Mutations in a minibinder against a bacterial sulfotransferase family protein

The binder covered a surface of the target formed by two short helices, the loops that follow them and the adjoining strands. The target was a bacterial sulfotransferase family protein, and the binder was a three-helix miniprotein of 63 residues. All structures and binding outcomes described here were computed, and none was measured in an experiment.

Target sequence: MIVFLAGMQRSGSTFAFNIARDVLTKRGKLHQQAAFDIPAELAAAGPCDHLLLKSHDMDELGINLARTGAIRVICTIRRPEDAVASFMETFGLPEADSIILIKAWLALYEKIRDVALTLDYDFLDRHPIRAAHTIGRFLSPDVGWREARTIARRHAKHAVKAMADHLDRTAPGVQDLGYSYYDQTTFFHRKHVSSLTSVAAEQRLPPDQAARIRQAFADYQPNR

Starting binder sequence: MEYLKRLDEEEFPEFIDVAERLFRENIPEVRDPEKKAEAERLLAEFVRAARENFRAILAARRR

Each design carried one mutation and was compared with the baseline, the best design up to that point.

The first design, R21K, changed a residue in the binder's second helix that formed a salt bridge with target D49 and a hydrogen bond to the backbone of target C48. By the model, it was more likely to bind, and it became the baseline. Lysine kept both interactions, while binder L22 gained contact with target C48 and L51. The smaller charged group may have let this stretch settle closer.

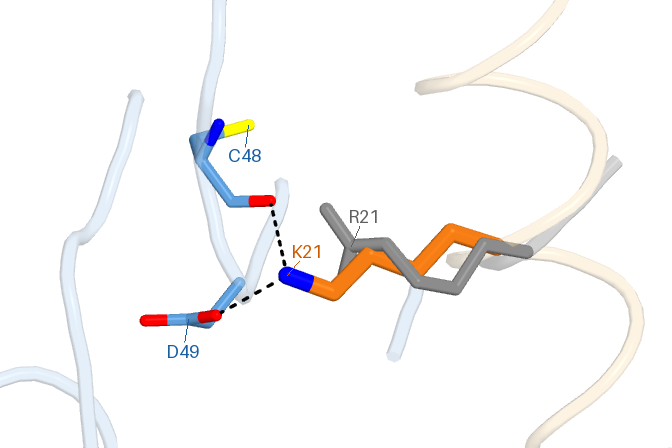
R21K beside target C48 and D49, with the old side chain in gray, the new one in orange and target residues in blue. Here and below, any dashes link polar atoms that lie close in one sampled model; the text follows the consensus of the predictions, so the two can differ.

A39E replaced a third-helix alanine that lay at the edge of contact with target T68 and A70. The model rated this design far less likely to bind and gave it no reliable pose. A larger, charged side chain probably could not fit so near the target backbone. Alanine was retained.

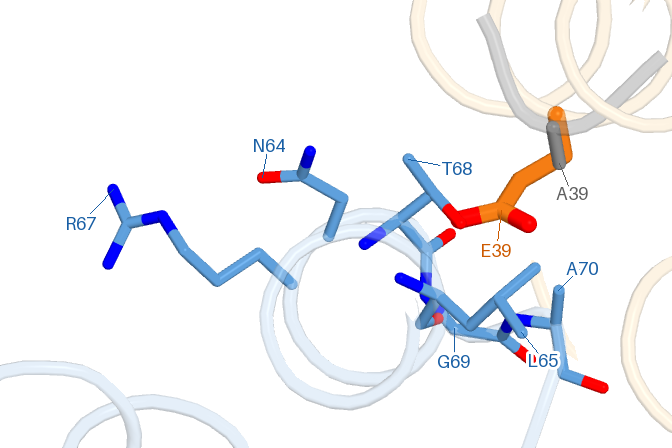
A39E overlaid on the baseline pose, with target N64, L65 and R67 through A70.

F15M altered a second-helix phenylalanine that packed against target L42 and A43. Binding became far less likely in the model, which could not place the binder with confidence. Methionine is also hydrophobic, but it may lack the broad, rigid face needed to cover this patch. F15 stayed.

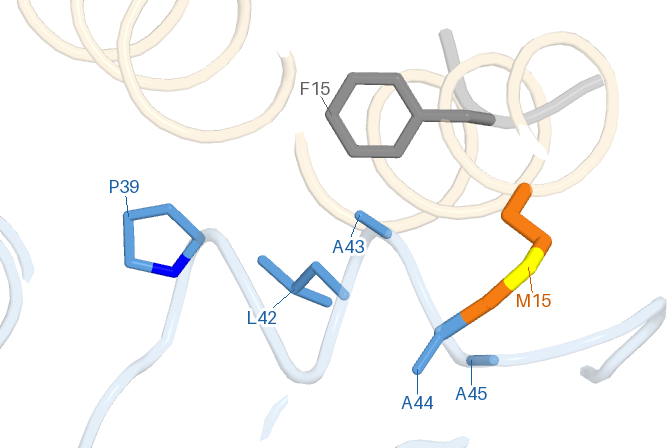
F15M with target P39 and L42 through A45.

One turn along that helix, V18L replaced a valine that only grazed target L42, G46, P47 and C48. This design was predicted to be more likely to bind and was carried forward. Leucine packed against target L42 and C48, and binder F46 picked up target L61, although binder L22 lost its new contacts and binder I27 left target A70. The longer side chain plausibly filled a gap that valine had left.

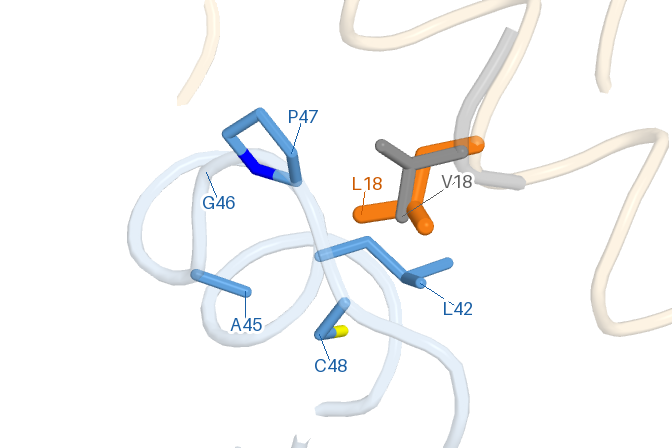
V18L with target L42 and A45 through C48.

In the first helix, Y3F removed the hydroxyl from a tyrosine resting on target P39 and A40. The model judged the design less likely to bind, so tyrosine remained. Phenylalanine kept those contacts and also reached target A43, which left the decline unexplained by packing.

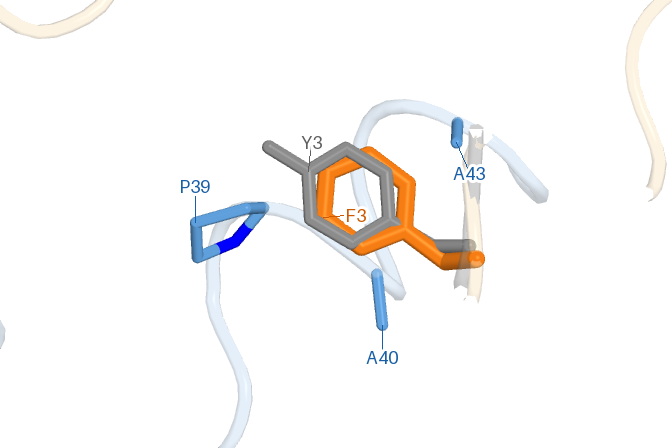
Y3F with target P39, A40 and A43.

E38R reversed the charge of a third-helix glutamate that lay against target T68. By the model, binding was less likely, and the mutation was dropped. Arginine made only marginal contact with T68, and binder K35 lost its contact with the same residue. A positive charge one turn from that lysine may have unsettled both side chains.

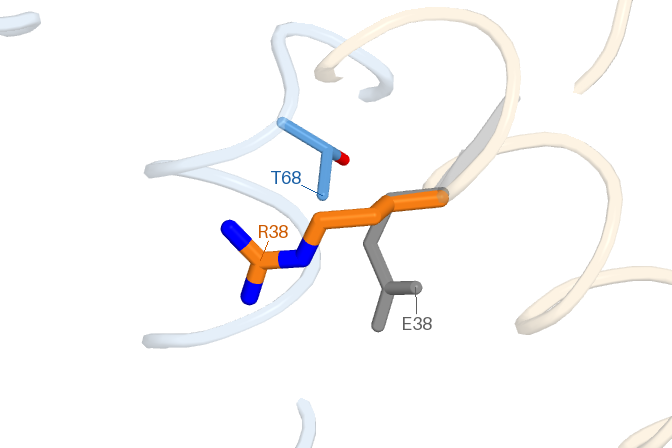
E38R with target T68.

F23L shortened a second-helix residue that packed into a hydrophobic cluster of target I2, I38, L42, L65 and I71. The design was more likely to bind, according to the model, and became the baseline. Leucine touched only target I2 and L65, while binder N26 recovered a hydrogen bond to target R72 seen in the starting design. The ring may have been too bulky for the helix to sit well, despite touching more of the target.

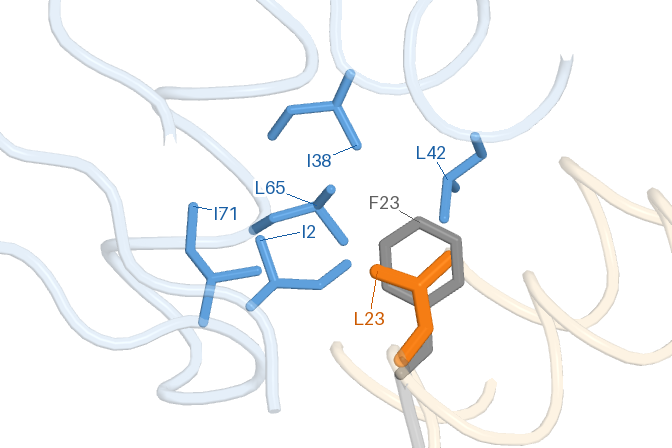
F23L with target I2, I38, L42, L65 and I71.

E38T placed a short, uncharged side chain where glutamate met target T68. The model found this design far less likely to bind, with no dependable pose, and E38 was kept. Threonine has less reach and favors helices poorly. Together with E38R, this suggested that both the length and the charge of glutamate suited the site.

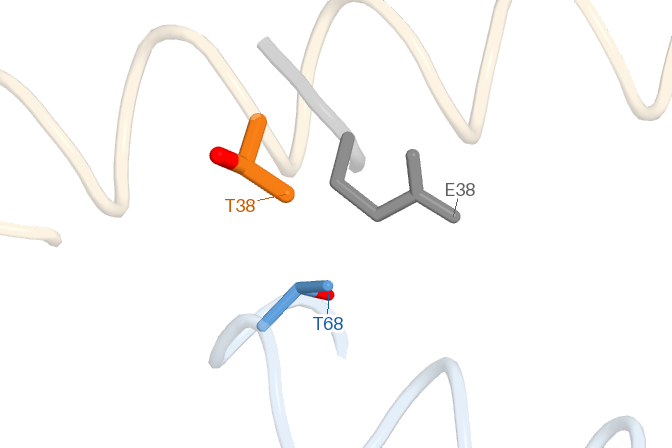
E38T with target T68.

K35R exchanged the third-helix lysine that packed on target T68 for the other long basic residue. The design was about as likely to bind as the baseline, by the model, and was not adopted. Arginine kept the T68 contact, presumably because either aliphatic stem could supply it.

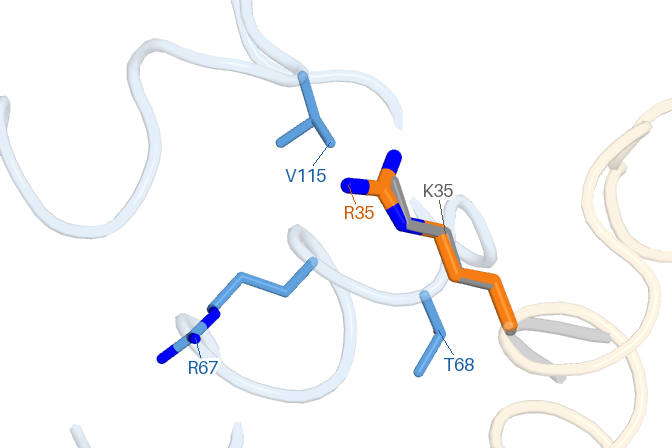
K35R with target R67, T68 and V115.

Further along the third helix, F46R replaced a phenylalanine that lay against target P39 and L61. The predicted likelihood of binding fell steeply, and no confident placement emerged. Putting a charge against these nonpolar residues, while losing the ring that covered them, was the probable cause. F46 remained.

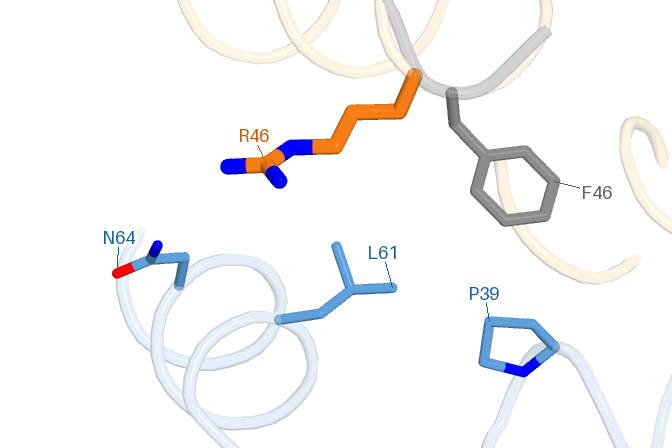
F46R overlaid on the baseline pose, with target P39, L61 and N64.

L18W enlarged the second-helix leucine that packed on target L42 and C48. By the model, this design was less likely to bind, and leucine stayed. Tryptophan extended to target G46 and P47 and hydrogen-bonded to the C48 backbone, while binder L22 reached target M1 and binder L23 reached target L42. However, binder K21 lost its own bond to C48, and binder Y3 and L7 lost the target A43 contacts they had in the baseline. The indole seemed to displace the binder, suggesting that this site suited a side chain between valine and tryptophan in size.

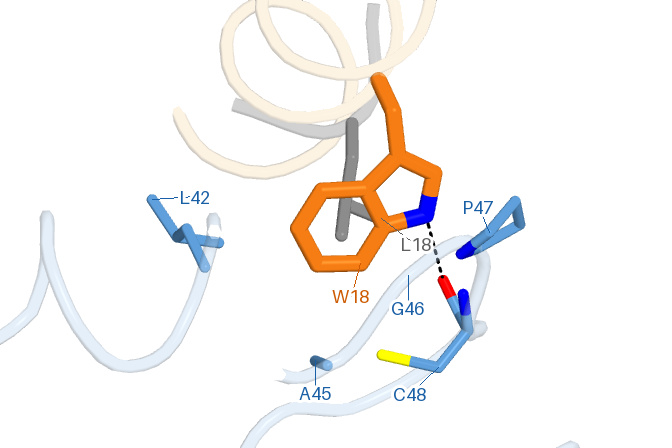
L18W with target L42 and A45 through C48.

V30Y changed a valine that sat on target G69, in the loop between the binder's second and third helices. The model considered the design far less likely to bind, and it was set aside. Tyrosine merely brushed target R67, T68 and G69. Binder F15 gained target P39, but binder K35 lost target T68 and binder Y3 lost target A43. The ring probably could not nestle against the target loop and shifted the binder instead.

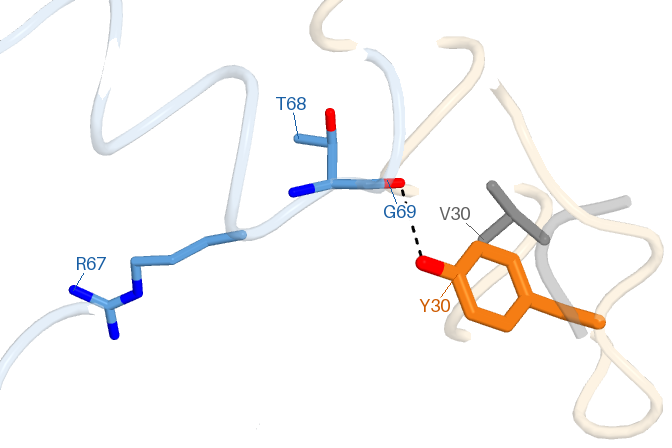
V30Y with target R67, T68 and G69.

Y3H substituted a smaller, more polar ring for the first-helix tyrosine, which in this baseline packed on target P39, A40 and A43. Binding was far less likely by the model, and Y3 was retained. Histidine touched the same residues, so the contacts did not account for the loss. With phenylalanine also disfavored, tyrosine's combination of a large ring and a hydroxyl may have mattered.

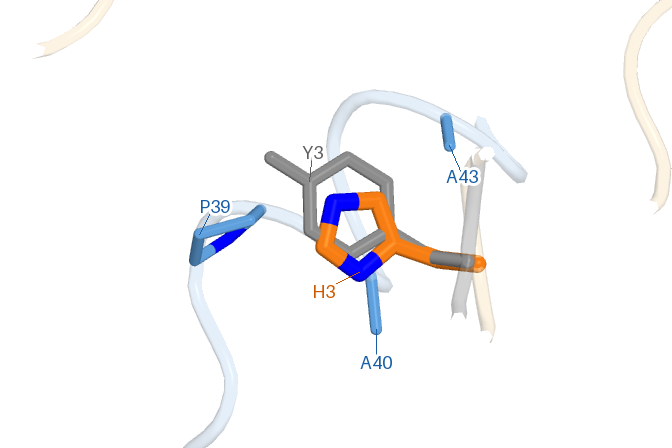
Y3H with target P39, A40 and A43.

F15V put a small, branched side chain in place of the ring covering target L42 and A43. The model scored it as far less likely to bind and yielded no trustworthy pose. Valine was probably too short to cover the patch, and the baseline was unchanged.

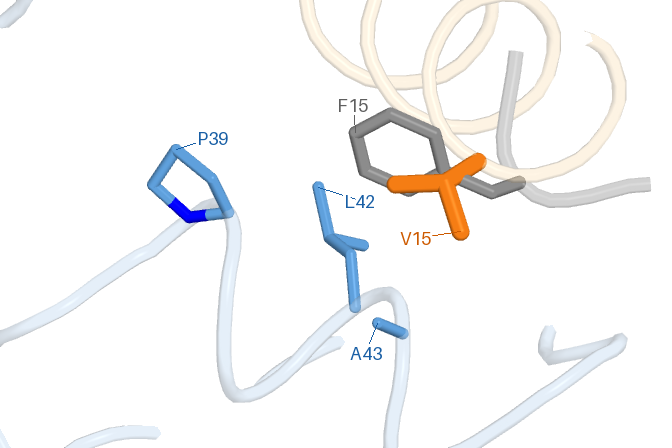
F15V with target P39, L42 and A43.

F15I placed a somewhat larger branched residue at the same contact with target L42 and A43. It too was far less likely to bind in the model, its pose was uncertain, and F15 was kept. The shared outcome of methionine, valine and isoleucine implied that hydrophobicity alone was insufficient, and that the size or flatness of the ring mattered.

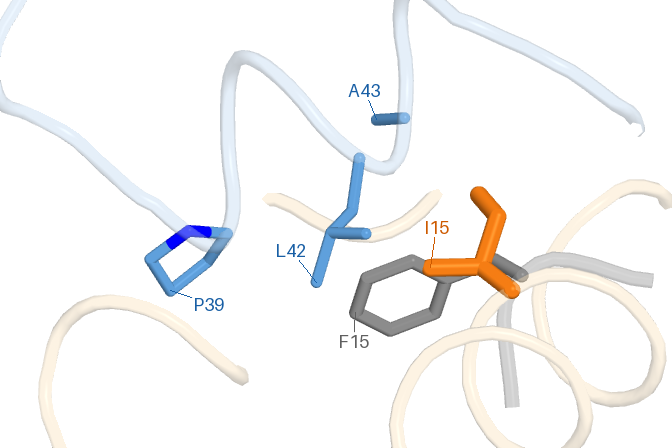
F15I with target P39, L42 and A43.

The best design overall was V18L/R21K/F23L. By the model, it was far more likely to bind than the starting design, and its interface was predicted with confidence.

Final binder sequence: MEYLKRLDEEEFPEFIDLAEKLLRENIPEVRDPEKKAEAERLLAEFVRAARENFRAILAARRR

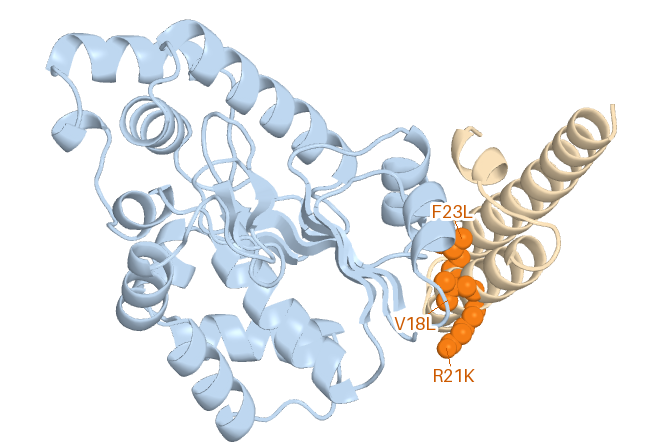
The final complex, with the target in pale blue, the binder in pale orange and the side chains that differ from the start as orange spheres.

Overall, the predictions favored aromatic residues over the target's nonpolar helical surface: binder Y3 on P39, A40 and A43, binder F15 on L42 and A43, and binder F46 on P39 and L61. They favored leucine at binder position 18, against target L42 and C48, and at position 23, against target I2 and L65. Lysine was preferred to arginine at binder position 21, pairing with target D49 and the C48 backbone. Binder E25 bonded to the backbone of target M1, and binder N26 and E29 engaged target R72, although these positions were not varied.

Around target T68 and G69, the predictions favored compact residues at binder positions 30 and 39 and glutamate at 38, with lysine or arginine acceptable at 35. They argued against replacing the aromatic residues, putting a charge at 39 or 46, and using bulky rings at 18, 23 or 30, even where a ring touched more of the target.